The target is a DUF4313 domain-containing protein from Candidatus Borkfalkia. Its binding site combines the N-terminal strand, one face of a helix and nearby loops, including the C-terminal tail.

Target sequence: MISVRFFLKEGYPVSCELKDGENVFFGGVTAQGEFFCEKGVPYPEMMLRALVNKCMDGRIPVLFARDEWGVDLARFGFEREGGKYACPRERLRLPHDCEKAP

Starting minibinder, 85 residues: MKKPIAEATLTEDKNGKMTVEVDAPDKKFKKFLEKARKKGENAYYDLFFSYMIKNGGLTLHIRFEERDGETRVRMFLTPNEDASQ

Computed backbone of the complex, before any changes:
Amino acid sequence: MISVRFFLKEGYPVSCELKDGENVFFGGVTAQGEFFCEKGVPYPEMMLRALVNKCMDGRIPVLFARDEWGVDLARFGFEREGGKYACPRERLRLPHDCEKAP
Amino acid sequence: MKKPIAEATLTEDKNGKMTVEVDAPDKKFKKFLEKARKKGENAYYDLFFSYMIKNGGLTLHIRFEERDGETRVRMFLTPNEDASQ
């Protein structure tokens, strides 16, 4: 069983915890806008969607992510700029699964 | 144990067709869900995350089940287990 919650963590204005049984994984976004995820997260897109969703409601003006998430970051509004992906907050989006619309 | 605020069941059949069943006993969540449906919002985990962001103190639980070539994802939203007394 998986669980996901937001919580408070020093240094990360946006913080998310994903539990998979007894294994606990952290994902967060720093005040500088850097997306972080612990290695080995079993559902990295789910965590990314949680963090992006909260950043869309937040105040961090530009978001950054490394190419280590195993998820197509361009779908979320990021563009590759050198060694990292970058996205102004107003460009962040949650991509639609076109076959899963209610 | 408290009732879930809401529960969603996503089922994918052998052909990849998705169906969704939602049970939202919580009145506040029902209103939120109705507003989201008017906007055409469609990813239930994104919808649950949006609600959790607005309300705080909530956990989304997800179970993956597989049966006869059919994949089922059950999601339910509950208040956090508060350690305070």

All structures and binding changes described here are computational predictions rather than experimental observations.

## Step 1: F76M

Q: Does F76M bring about stronger binding than that of the starting design?

A: No; predicted binding is about the same. Binder Phe76, on strand 4, rests against target Met1, whereas methionine finds no steady partner. That contact appears dispensable, and the starting sequence remains the working design.

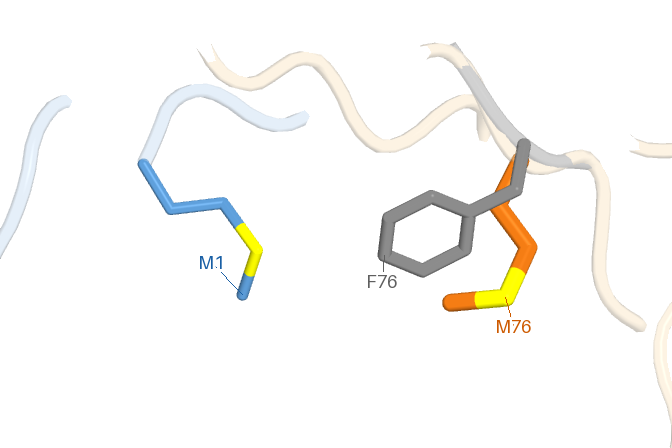
F76M near target Met1, with the old side chain gray, the new one orange and target residues blue. These views use one predicted model apiece and draw its polar contacts as dashes; some don't hold up in repeat predictions, and the text doesn't count them.

## Step 2: I53Y

Q: Is the I53Y variant worth synthesizing for tighter binding?

A: No, it is predicted to bind worse. Binder Ile53, on helix 2, lies against target Phe6, Asn53 and Lys54. Tyrosine trades Asn53 for Asp57, and binder Phe76 loses target Met1. The larger, more polar ring may fit this spot poorly, and Ile53 stays.

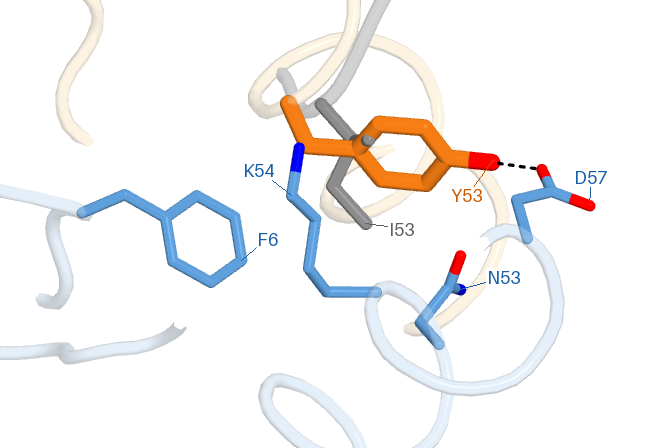
I53Y with target Phe6, Asn53, Lys54 and Asp57.

## Step 3: H61F

Q: Following H61F, how does the binder compare with the working design?

A: It is predicted to bind better. On strand 3, binder His61 touches target Ser3; phenylalanine also reaches target Met1, although binder Phe76 loses that partner. A nonpolar ring plausibly suits methionine better than polar histidine does. H61F is carried forward.

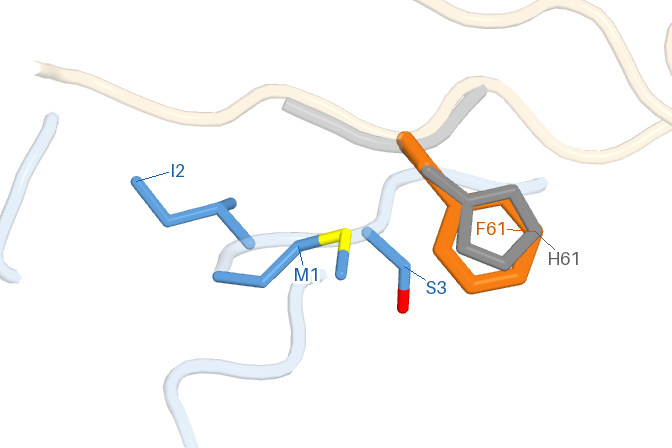
H61F with target Met1, Ile2 and Ser3.

## Step 4: I62T and F64Y

Q: Do I62T and F64Y improve binding, or are they a liability?

A: Neither; the pair is computed to be neutral and is dropped. On strand 3, binder Thr62 keeps the backbone hydrogen bond to target Ile2 and the contact with Met46, but stops packing against Ile2. Binder Tyr64 and Tyr45 both gain target Pro102.

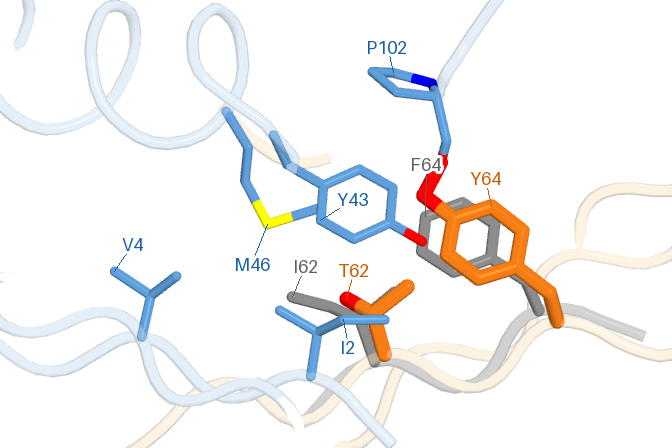
I62T and F64Y with target Ile2, Val4, Tyr43, Met46 and Pro102.

## Step 5: M18F

Q: Does M18F leave binding unchanged?

A: Yes, essentially unchanged in the prediction. Binder Met18, on strand 2, grazes target Ala101. Phenylalanine also brushes Glu99 and Lys100, probably too lightly to matter. Met18 stays.

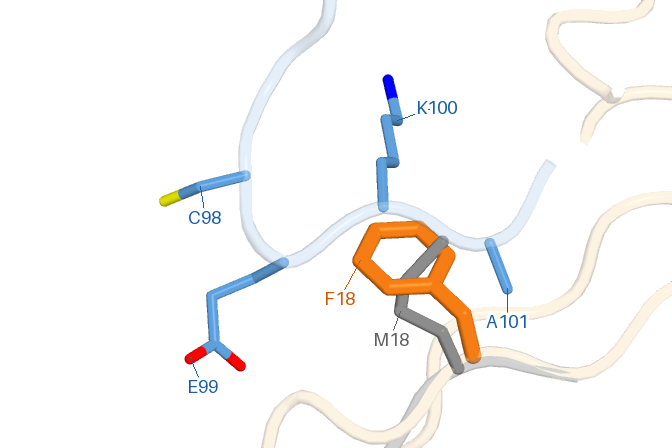
M18F with target Cys98, Glu99, Lys100 and Ala101.

## Step 6: L60F

Q: Does L60F bring about stronger binding than that of the working design?

A: No; modelled binding roughly matches it, so binder Leu60 stays. Phenylalanine keeps this strand 3 position's backbone hydrogen bond to target Val4 and adds packing there. Binder Tyr45 gains a hydrogen bond to target Arg49, and both it and binder Val73 reach target Pro102. The contacts do not explain why no benefit follows.

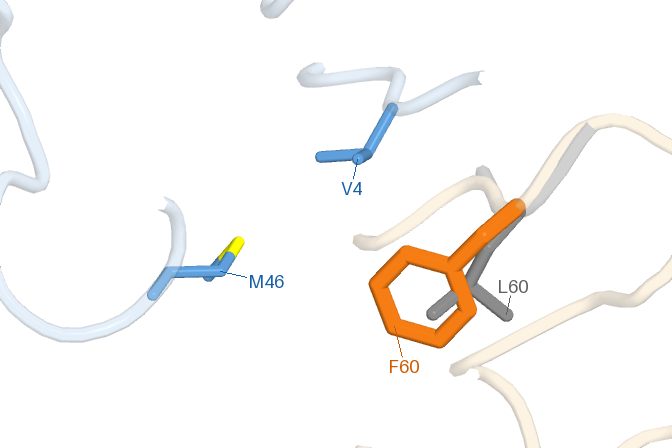
L60F with target Val4 and Met46.

## Step 7: E12L

Q: Is E12L worth synthesizing if the goal is tighter binding?

A: Probably not; predicted binding looks unchanged. Neither glutamate nor leucine at this strand 1 position steadily touches the target, so the added hydrophobic surface presumably goes unused. Binder Glu12 stays.

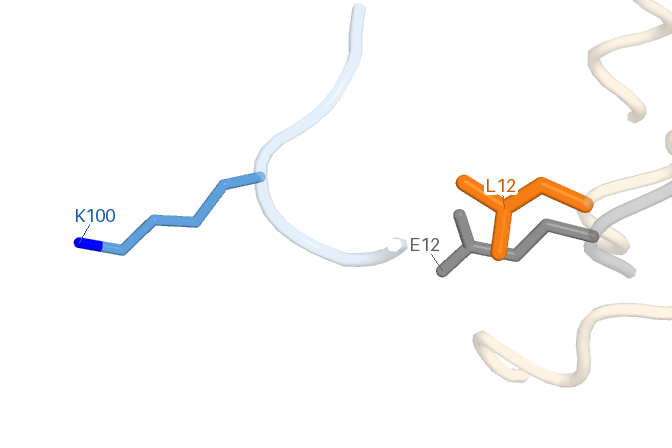
E12L with target Lys100.

## Step 8: I62V

Q: Following I62V, how does binding compare with that of the working design?

A: It is expected to be comparable, and binder Ile62 stays. Like threonine, the shorter valine gives up packing against target Ile2 while retaining the backbone bond and the Met46 contact. Strand pairing may matter more here than isoleucine's extra carbon.

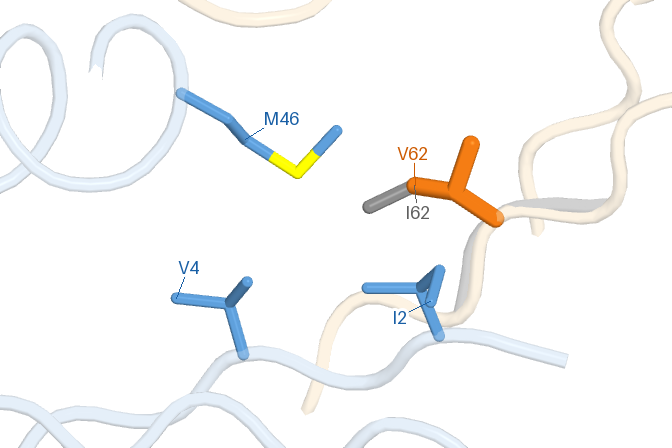
I62V with target Ile2, Val4 and Met46.

## Step 9: F64Y

Q: Does F64Y alone improve binding, or is it a liability?

A: Neither; it is predicted to be neutral. Tyrosine preserves the ring's contacts with target Ile2 and Tyr43 and adds Pro102. Its hydroxyl seems tolerated without being useful, and binder Phe64 remains.

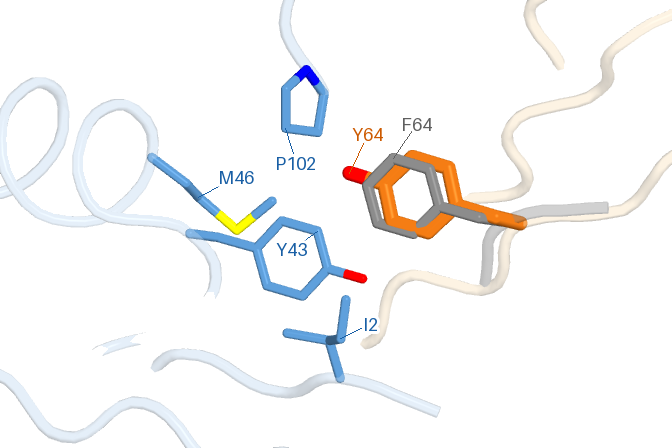
F64Y with target Ile2, Tyr43, Met46 and Pro102.

## Step 10: S50Q

Q: Does S50Q leave binding unchanged?

A: Yes, computed binding is much the same, and binder Ser50 stays on helix 2. Both side chains hydrogen-bond to target Asn53, which may explain the tolerance. Binder Asp46 exchanges its backbone hydrogen bond to Asn53 for another to the same residue, while binder Phe49 loses target Met46.

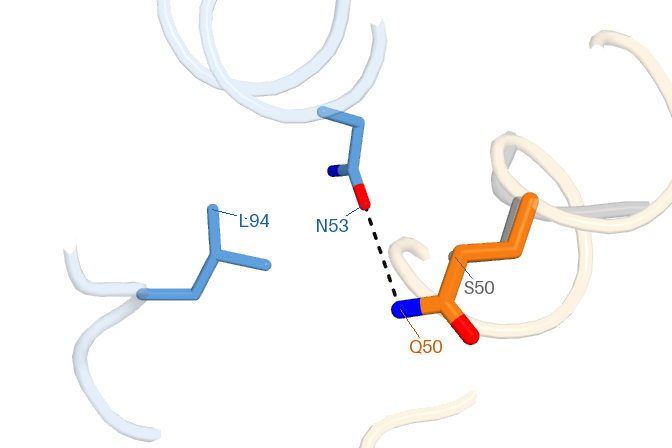
S50Q with target Asn53 and Leu94.

## Step 11: Y44A and D46R

Q: Do Y44A and D46R bring about stronger binding?

A: No, predicted binding weakens, and both helix 2 substitutions are dropped. Binder Asp46 forms a salt bridge with target Arg49; arginine loses it while still contacting Asn53 and Leu94. Binder Ala44 gains a backbone hydrogen bond to target Asp97, where tyrosine has no steady contact. Reversing the charge near Arg49 is a likely cause, but neither substitution is tested alone.

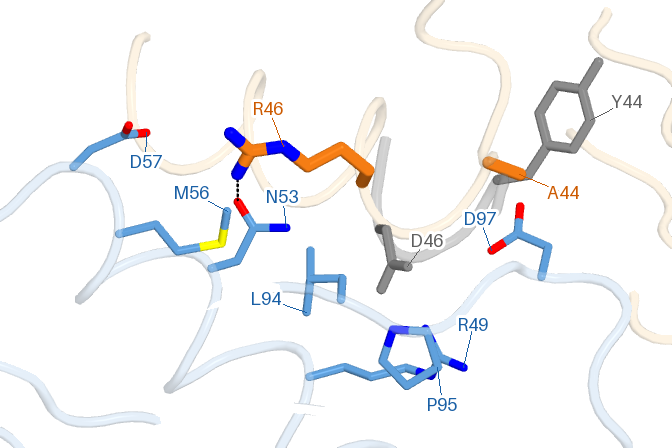
Y44A and D46R with target residues including Arg49, Asn53, Leu94 and Asp97.

## Step 12: F49W

Q: Is the F49W variant worth synthesizing for tighter binding?

A: No, it is expected to bind worse. Binder Phe49, on helix 2, nestles among target Val4, Met46, Arg49 and Ala50. Tryptophan loses Arg49, and binder Asp46 and Ser50 lose their hydrogen bonds to target Asn53. The larger ring may sit awkwardly between the target's strand and helix. Phe49 stays.

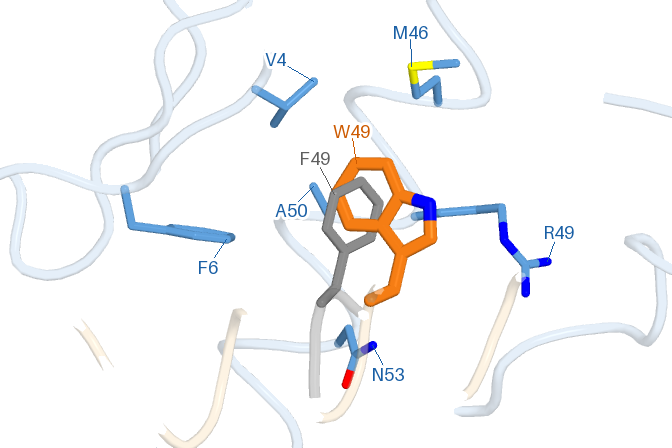
F49W with target Val4, Phe6, Met46, Arg49, Ala50 and Asn53.

## Step 13: F49W and L60Q

Q: Following F49W and L60Q together, how does the binder compare with the working design?

A: It is predicted to bind far worse, and neither is kept. Binder Trp49 again loses target Arg49, though it now touches Phe6 and Asn53. Binder Gln60 retains the backbone bond to target Val4. The loss exceeds that of F49W alone, suggesting that polar glutamine adds a penalty in these nonpolar surroundings, at least alongside tryptophan.

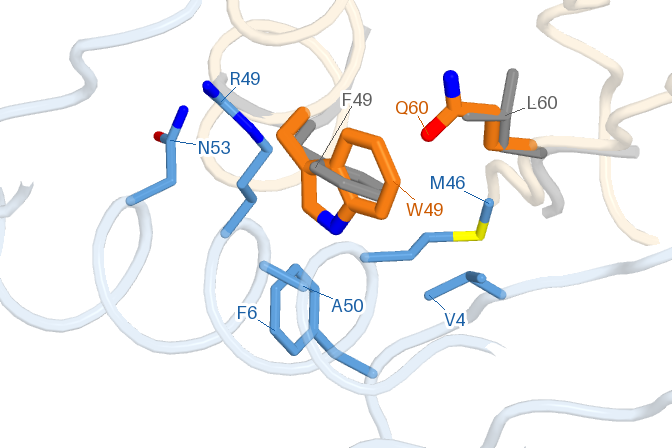
F49W and L60Q with target Val4, Phe6, Met46, Arg49, Ala50 and Asn53.

## Step 14: I5L and E41K

Q: Do I5L and E41K improve binding, or are they a liability?

A: They improve predicted binding, and both join the working design. Binder position 5, on strand 1, has no steady target contact before or after. In a binder loop, Lys41 skims target His96 and Glu99, whereas Glu41 has no steady partner. Binder Arg63 also gains contact with target Met1. Attraction to Glu99 or altered internal packing could contribute, but neither substitution can be credited separately.

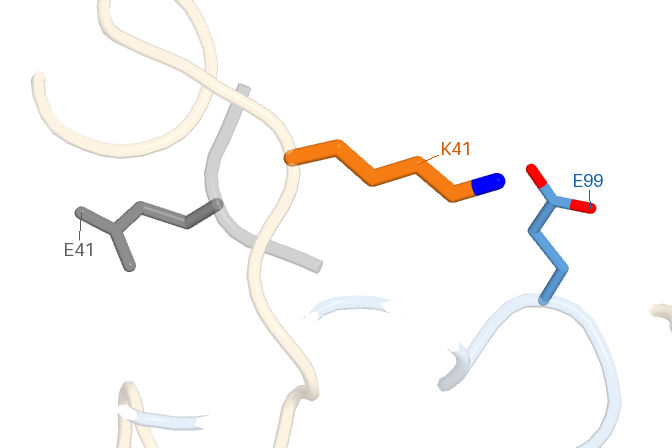
E41K with target Glu99.

## Step 15: F61Y and V73T

Q: Do F61Y and V73T leave binding unchanged?

A: Yes, modelled binding is about level, and neither is adopted. Binder Tyr61 still covers target Met1 and Ser3, while Thr73, on strand 4, loses valine's contact with target Pro102. Binder Phe49 loses target Phe6 and Asn53, perhaps offset by new contacts elsewhere with target Asp97 and Cys98.

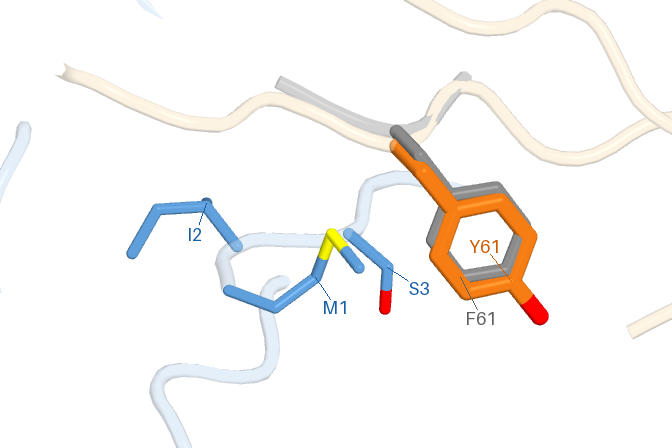
F61Y with target Met1, Ile2 and Ser3.

## Step 16: N42Y and I62V

Q: Do N42Y and I62V bring about stronger binding?

A: No; predicted binding roughly matches the working design, which stands. Binder Asn42, in a loop, only grazes target His96, whereas tyrosine lies against Glu45 and Arg49. Binder Val62 again sheds packing against target Ile2, and binder Tyr45 loses target Arg49, so gains and losses may balance.

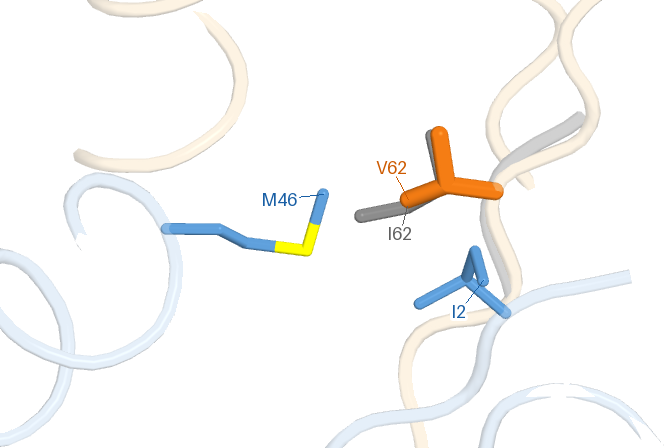
I62V with target Ile2 and Met46.

## Step 17: Y45R and V73T

Q: Is the variant with Y45R and V73T worth synthesizing for tighter binding?

A: Probably not; computed binding looks unchanged, and neither is kept. Binder Tyr45, on helix 2, touches target Met46, Arg49 and Pro102. Arginine keeps only the Met46 packing and puts a positive charge near Arg49, while binder Thr73 again loses target Pro102. The contacts do not explain the lack of a penalty.

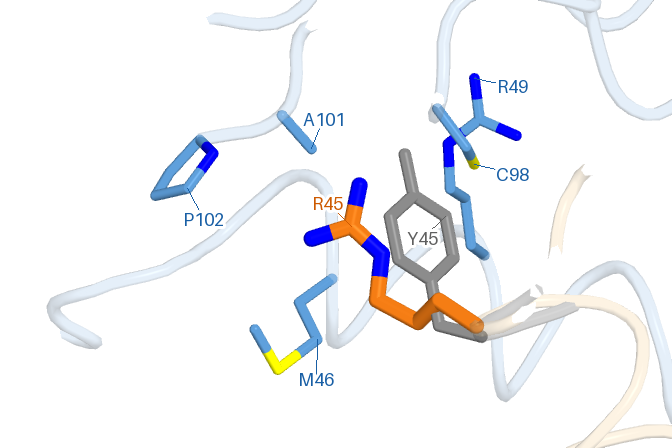
Y45R with target Met46, Arg49, Cys98, Ala101 and Pro102.

## The resulting design

The best design carries I5L, E41K and H61F. It is predicted to bind better than the start, with a confidently modelled interface.

Final sequence: MKKPLAEATLTEDKNGKMTVEVDAPDKKFKKFLEKARKKGKNAYYDLFFSYMIKNGGLTLFIRFEERDGETRVRMFLTPNEDASQ

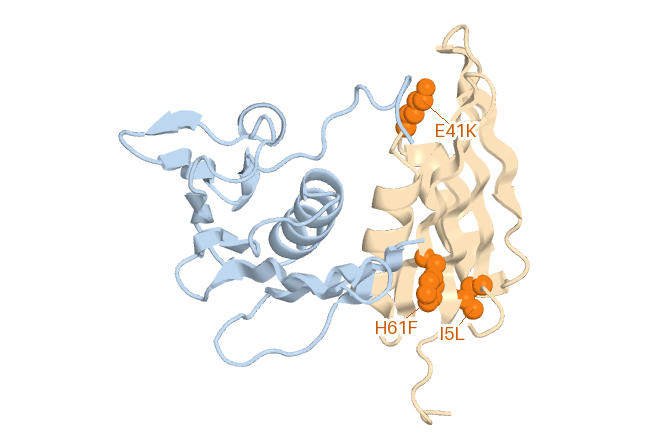
The final complex, with the target pale blue, the binder pale orange and the substituted side chains as orange spheres.

The predictions favor a binder that pairs a strand with the target's N-terminal strand and lays a helix alongside. Binder positions 60 and 62 supply backbone hydrogen bonds to target Val4 and Ile2, with leucine or phenylalanine suiting 60 and a beta-branched residue suiting 62. Phenylalanine is favored over histidine at binder position 61, against target Met1 and Ser3, and either phenylalanine or tyrosine serves at 64.

On the binder's helix, the predictions favor Phe49 and Ile53 for packing, Asp46 opposite target Arg49, and a hydrogen-bonding side chain at 50 for target Asn53. Elsewhere, binder Leu5 and Lys41 are favored as a pair. The predictions disfavor tyrosine at binder position 53, D46R combined with Y44A, and tryptophan at 49, especially with glutamine at 60. Extra packing against the target's C-terminal tail brings no clear predicted gain.